# Editing an antibody Fv against YmgB/AriR

The target was the biofilm development protein YmgB/AriR from Morganellaceae, possibly just one domain of it.

Target sequence: MIQDSGQEKMLKQIEIETAAFNRIIHSILKVLTEEQRERIYHNLETISLTLVRDMKDDSDNKLYNREQTIREHALRLLSHESNE

Starting Fv, numbered sequentially along each chain: VH: EVKLHQSGAELVNPGASVKISCKAPGYNSSALIIEWVKQRPGHGLEWIGEIKTFIGKTNYNEKFKDKATFTADTSSNTAYMQLSSLTSDDSAVYYCAKLLLVYWGQGTTVTVSS VL: DIELTQSPSSMYASLGERVTITCKASQDIDQYLNWFQQKPGKSPKTLIYHTSNLFDGVPSRFSGSGSGQDYSLIISSLEFEDMGIYYCLQTYTFPYTFGGGTKLELK

Computed backbone of the complex, before any changes:
């Protein structure tokens, strides 16, 4: 498909920025105490609660399901202890 | 409404064990962190601990570390609490909850016979 | 462990009254405090999370406030359906702990 060169450039940039962001996040996580890490778990849950509370017109649960998927990825990222 | 569904009431003998289930039949990822709570008749609420089901990490209230054991089956989005060496003090309603104890299951009554 | 002391332990109030329930923590809990209502034979129902955030479906007559060690739940105009037992919970540090409860009865 001829339009793939624009999509390919965008995907490559997202991959680079995501990798850089992940390196910064894992470096921060390595210096946190267990208590600080648990505080971040709590804060992520609070963010999810507020977003779910504020949802309107979500009869098919599309917004809720998207939010829970984002929550899961954030919690898994926070829990990754072995990546340096 | 997304609800946590707990297994039914249990009548058990002293010294036995019981295993309570907690399932989120709605959206699977919403049960990622499950809290467990005890309420004895006419008493307040006690936090037993939590499980991060997606990694199996547990945090127990020291008071319950030799009483309760948490496990999870992520394929069925179900968390479990096993209570061991039951005594009359373990007779209570047990709740599971999620999202910082904002969403609660219906409770599971455990009665230890005398 | 962080101790939460609720006051009063029980109270009578009339319809339309403003009701205030307090929760005092034994140390600073930095607003990591939730409020619940429990009716006989029912599971707890969340009213407020993180000190002042009203949960979905909870009537606007409920509000929460506080900081440090001192927190309050306010019912601006009491209704019959508000009878029950109210609990606070801190989620600042493990183990999470609940207040002893406040029983609210119609006068």
């Amino acid at each position: 498909m001829i339009q793939d060169s624009g999509q390919e450039k965008m995907l490559k940039q997202i991959e680079i920025e995501t990798a850089a962001f992940n390196r910064i996040i894992h470096s921060i996580l390595k210096v946190l105490t267990e208590e600080q890490r648990e505080r971040i778990y709590h804060n992520l849950e609070t963010i999810s609660l507020t977003l779910v509370r504020d949802m309107k017109d979500d009869s098919d649960n599309k917004l809720y399901n998207r939010e829970q998927t984002i929550r899961e990825h954030a919690l898994r990222l926070l829990s990754h202890e072995s990546n340096e | 409404e997304v609800k946590l569904h707990q297994s039914g009431a249990e009548l058990v003998n002293p010294g036995a064990s019981v295993k309570i289930s907690c399932k989120a039949p709605g959206y699977n990822s919403s049960a990622l962190i499950i809290e467990w709570v005890k309420q004895r008749p006419g008493h307040g609420l006690e936090w037993i601990g939590e499980i991060k089901t997606f990694i199996g990490k547990t945090n127990y209230n020291e008071k319950f570390k030799d009483k309760a054991t948490f496990t999870a089956d992520t394929s069925s989005n179900t968390a479990y609490m096993q209570l061991s060496s039951l005594t009359s003090d373990d007779s209570a309603v047990y709740y599971c909850a999620k999202l910082l104890l904002v969403y609660w299951g219906q409770g599971t009554t455990v009665t230890v016979s005398s | 462990d962080i101790e939460l002391t609720q006051s009063p332990s029980s109270m009578y109030a009339s319809l339309g009254e403003r009701v205030t329930i307090t929760c005092k923590a034994s140390q600073d809990i930095d607003q990591y405090l939730n409020w619940f209502q429990q009716k006989p034979g029912k599971s707890p129902k969340t009213l407020i999370y993180h000190t002042s955030n009203l949960f979905d479906g909870v009537p606007s007559r409920f509000s929460g406030s506080g900081s440090g060690q001192d927190y309050s739940l306010i019912i601006s105009s009491l209704e019959f359906e508000d009878m029950g037992i109210y609990y606070c919970l801190q989620t600042y540090t493990f183990p999470y702990t609940f207040g002893g409860g406040t029983k609210l009865e119609l006068k």

All structures and binding outcomes here were computed, and none was checked by experiment.

## CDR-H1, CDR-H2 and the light chain's edge

The first candidate, heavy L32P with heavy I55L, scored against the target: a large predicted loss in affinity. Heavy L32 had rested against target R71, E72 and L75, and heavy I55 against target S79. Afterwards, the complex could not be modelled reliably. Proline may have distorted CDR-H1, but the edits were not separated.

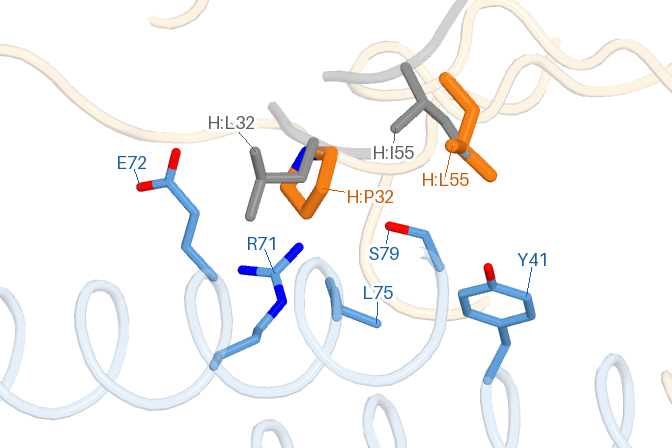
Heavy L32P and I55L near target Y41, R71, E72, L75 and S79, with old side chains gray, new ones orange and target residues blue. Only one of the repeated predictions is pictured each time, with dashes for its possible hydrogen bonds; some don't hold up in repeat predictions, and the text doesn't count them.

With light Y49D installed, the candidate was predicted to match the starting design. This framework tyrosine had touched target T46 and L49 and hydrogen-bonded to T50. Aspartate kept the target L49 contact and formed a salt bridge with R53, perhaps offsetting the lost bonds.

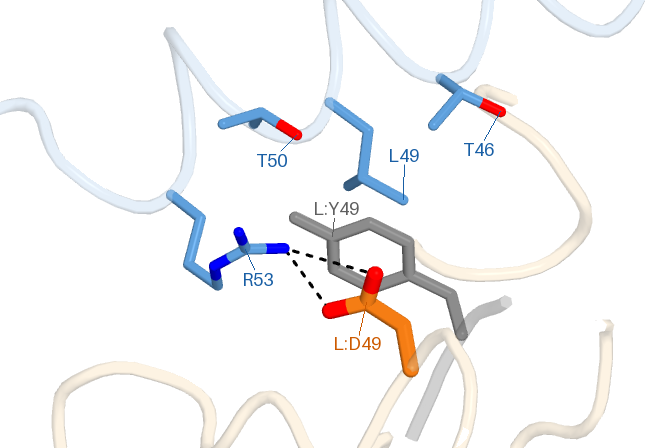
Light Y49D with target T46, L49, T50 and R53.

The prediction for light T93I was essentially unchanged binding. In CDR-L3, threonine had only grazed target E35. Isoleucine fitted against it more closely, but a hydrophobic group probably gains little beside a carboxylate.

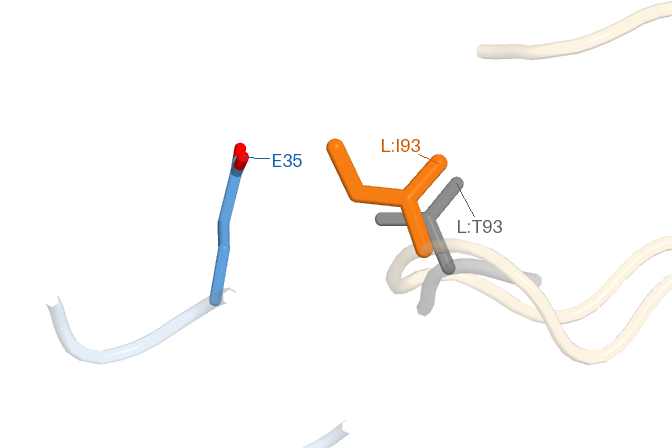
Light T93I beside target E35.

## Around target R71 and Y64

Heavy L32W, scored next, gave a predicted gain in affinity and became the running best. Where leucine had touched target R71, E72 and L75, tryptophan lay against R71 alone. Nearby, heavy S29 gained hydrogen bonds to target R71 and E72, and heavy N28 replaced heavy V2 against target Y64. An indole suits arginine's flat, charged end, which may have outweighed the contacts lost.

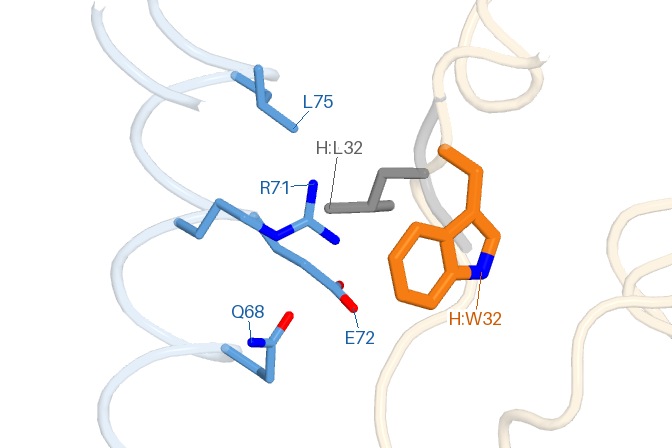
Heavy L32W with target Q68, R71, E72 and L75.

With heavy N28R added, the candidate was modelled as equivalent to the running best. This CDR-H1 position traded its contact with target Y64 for one with N65 and a hydrogen bond to T69, while heavy S29 lost its bond to target R71. The exchange apparently came out even.

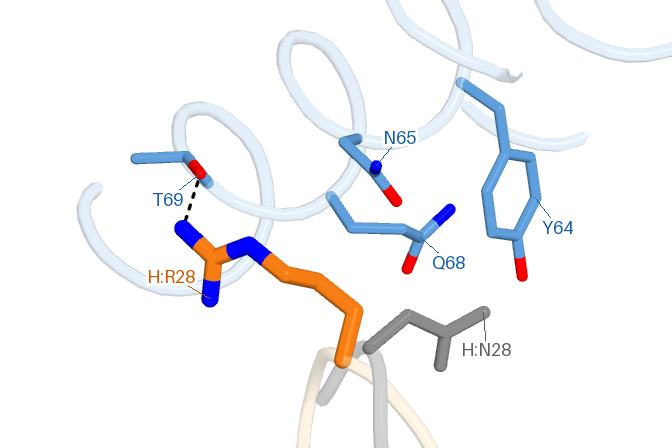
Heavy N28R with target Y64, N65, Q68 and T69.

Heavy N28W was likewise expected to leave binding unchanged. The large ring scarcely reached target Y64, which asparagine had leaned on, suggesting that this contact mattered little.

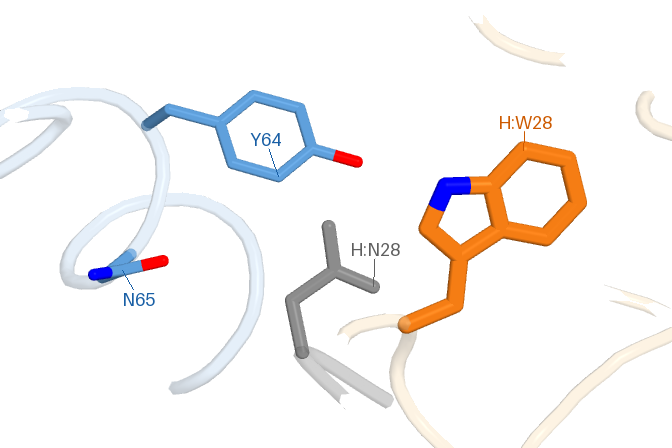
Heavy N28W near target Y64 and N65.

## Loops across both chains

Heavy F54W with light Y32S, scored against the target: a predicted gain in affinity, and the new running best. In CDR-H2, tryptophan kept phenylalanine's contacts with target Y41, L75 and R76, and extended to S79 with a hydrogen bond, which phenylalanine's ring cannot donate.

In CDR-L1, serine gave up tyrosine's contacts with target H42 and N43 but hydrogen-bonded to R39. Light T91 also gained backbone bonds to target R39 and H42, perhaps because the smaller neighbor made room. Either edit, or both, could have produced the gain.

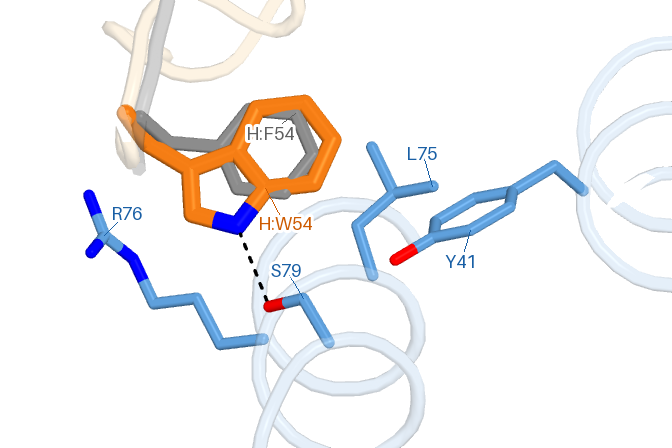
Heavy F54W with target Y41, L75, R76 and S79.

With heavy N28Y and heavy V102L installed, the candidate was predicted to bind more weakly than the running best. Tyrosine settled against target Y64, N65 and Q68, where asparagine now had only glancing contact. In CDR-H3, leucine met target L49 as valine had. However, light T91 and Y92 lost their backbone bonds to target R39, and light Y49 its bond to the target T50 backbone. The pair may have shifted the light chain's seating.

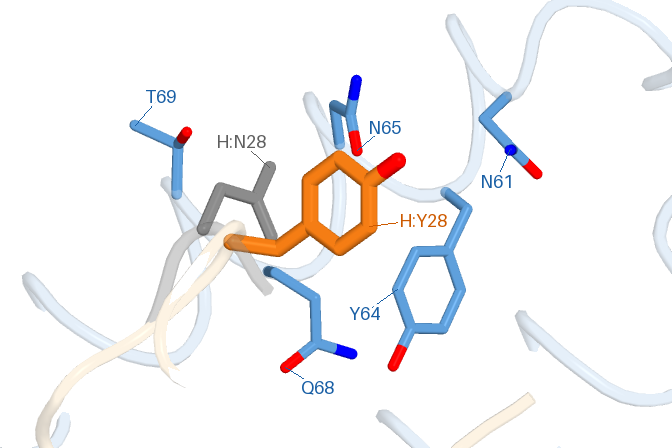
Heavy N28Y with target N61, Y64, N65, Q68 and T69.

The prediction for heavy L99D with light Y92T was no real change in binding. Heavy L99, in CDR-H3, had touched target E45 and L49. Aspartate kept the latter contact and formed a salt bridge with target R71, but sat near the like-charged E45, so attraction and repulsion may have cancelled. In CDR-L3, threonine retained the backbone bond to target R39 without tyrosine's packing.

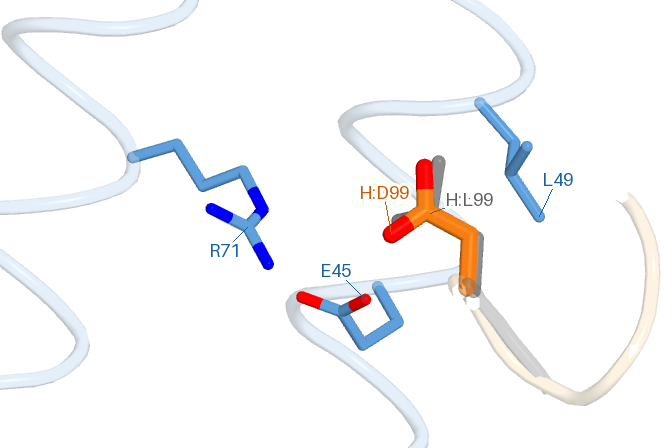
Heavy L99D with target E45, L49 and R71.

Heavy V102I, scored on its own, gave a predicted loss in affinity. Isoleucine still touched target L49, but heavy L99 no longer did. Light S32 also lost its bond to target R39, and light Y49 its bond to the target T50 backbone. Together with the V102L candidate, this suggested little room for anything larger than valine.

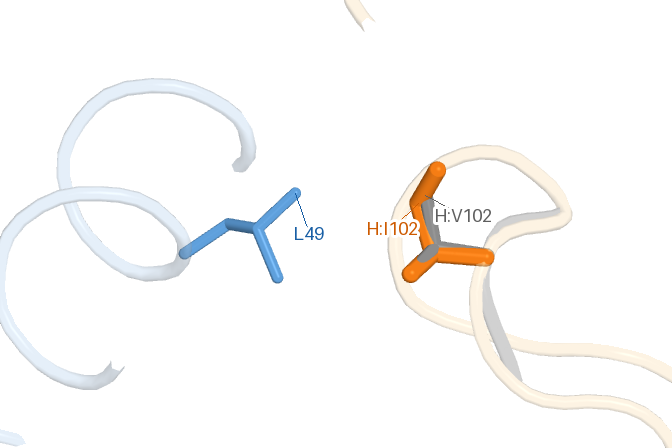
Heavy V102I beside target L49.

With heavy S29N installed, the candidate was computed to equal the running best. This CDR-H1 position exchanged a hydrogen bond to target E72 for a backbone bond to R76, apparently a fair swap.

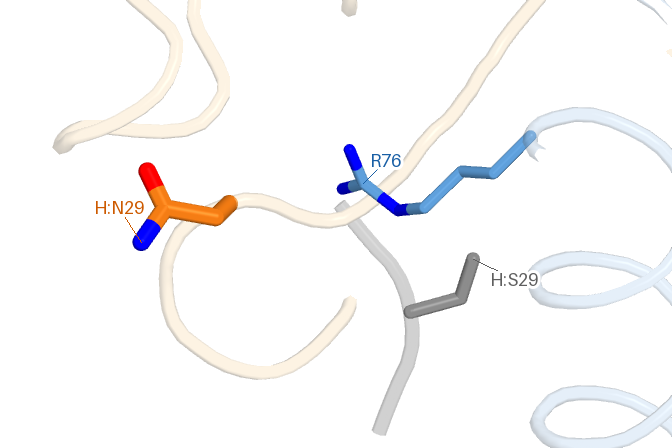
Heavy S29N near target R76, with the old binder overlaid on the new pose.

Light Y92Q was expected to leave binding about the same. Glutamine replaced tyrosine's packing against target R39 with a side-chain hydrogen bond. The backbone bond persisted, as it had with threonine, so side-chain identity seemed secondary here.

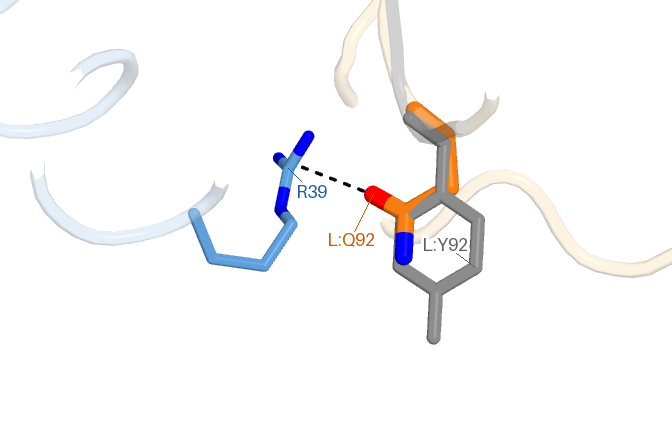
Light Y92Q beside target R39.

## The target's L49 and E72 patches

Light Y49F, scored against the target: no appreciable predicted change in affinity. Removing the hydroxyl removed the hydrogen bonds to target T50, while the ring stayed against target L49. New contacts, from light D30 to target R39 and light N53 to target R53, may have compensated.

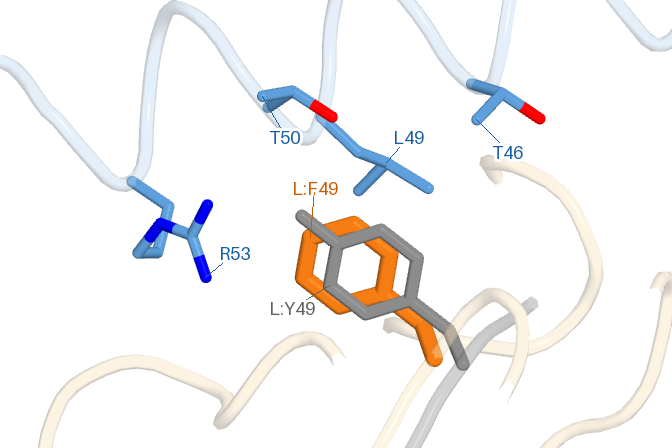
Light Y49F with target T46, L49, T50 and R53.

With heavy S30T installed, the candidate was again predicted to be an equivalent binder. This CDR-H1 position kept its backbone bond to target E72 and added a side-chain bond to it. Serine already offered a hydroxyl, so the chemistry changed little.

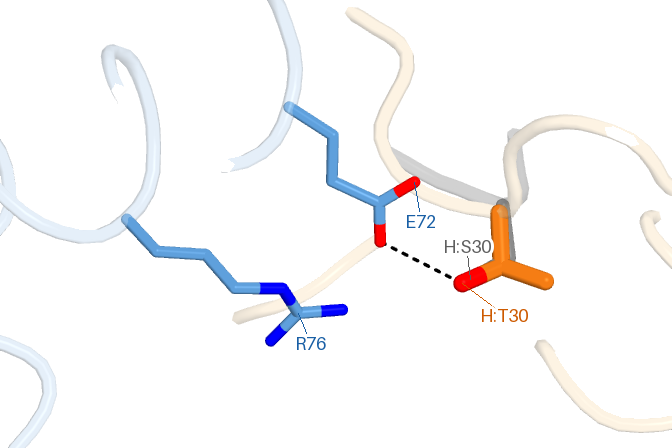
Heavy S30T with target E72 and R76.

The prediction for light Y49P was weaker binding. Proline lost tyrosine's bonds to target T50 and hardly reached target L49, and light L54 lost its backbone bond to target R53. Aspartate and phenylalanine had been tolerated without the T50 bonds, so the likelier causes were poor contact with target L49 or proline's constraint on the framework backbone.

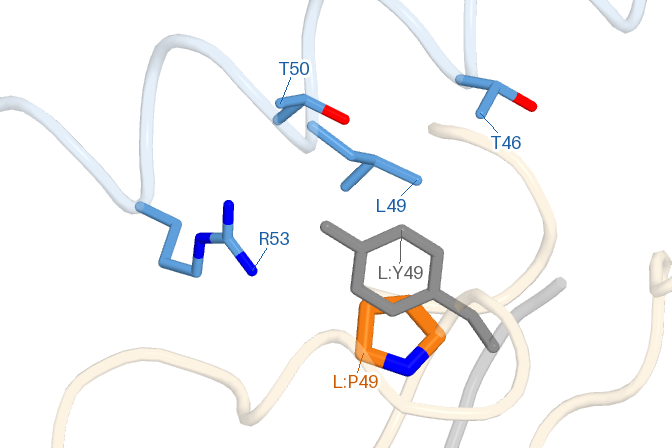
Light Y49P with target T46, L49, T50 and R53.

Heavy L99Q, scored against the target, gave a predicted gain in affinity and became the running best. Glutamine preserved leucine's packing against target E45 and L49 and added a hydrogen bond to E45, while light D30 gained a salt bridge with target R39. A neutral amide can donate to glutamate without the repulsion aspartate faced, which plausibly explained the gain.

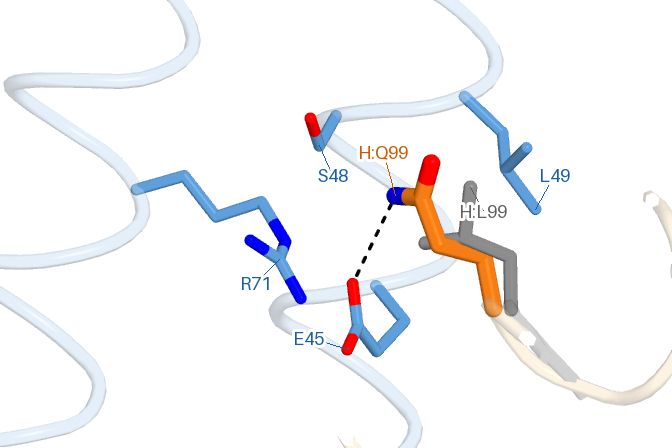
Heavy L99Q with target E45, S48, L49 and R71.

## What the target wants

The best design overall carried heavy L32W, F54W and L99Q plus light Y32S. It was predicted to bind far better than the starting design, with a confidently modelled interface.

Final sequence: VH: EVKLHQSGAELVNPGASVKISCKAPGYNSSAWIIEWVKQRPGHGLEWIGEIKTWIGKTNYNEKFKDKATFTADTSSNTAYMQLSSLTSDDSAVYYCAKQLLVYWGQGTTVTVSS VL: DIELTQSPSSMYASLGERVTITCKASQDIDQSLNWFQQKPGKSPKTLIYHTSNLFDGVPSRFSGSGSGQDYSLIISSLEFEDMGIYYCLQTYTFPYTFGGGTKLELK

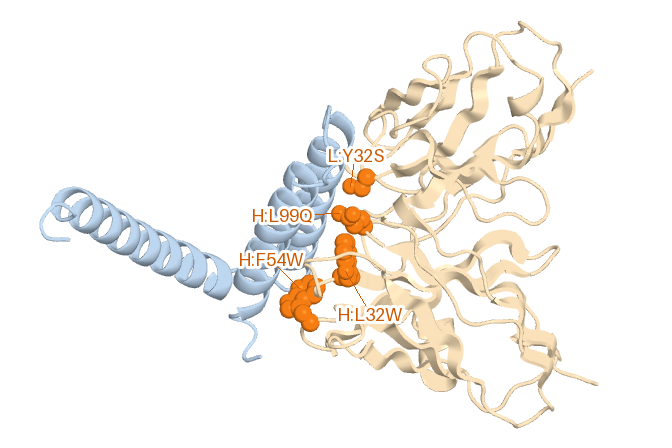
The final complex, target pale blue and binder pale orange, with side chains that differ from the start as orange spheres.

On this helical surface, the predictions favored tryptophan at heavy 32 against target R71, and a neutral hydrogen-bond donor at heavy 99 beside target E45. They also favored, as a pair, tryptophan at heavy 54 spanning target Y41, L75, R76 and S79, and a small polar residue at light 32 facing target R39.

Target L49 was best served by valine at heavy 102 and a side chain at light 49 that reached it. Heavy K52 and K57 supplied salt bridges to the acidic patch at target E34 and E38, and the backbone of light 91 and 92 held target R39, although the lysines and light T91 were never varied.

Single edits at heavy 28, 29 and 30 and light 92 and 93 made little difference. The predictions argued against extra bulk at heavy 102, proline at light 49 and, less certainly because it came with another edit, proline at heavy 32.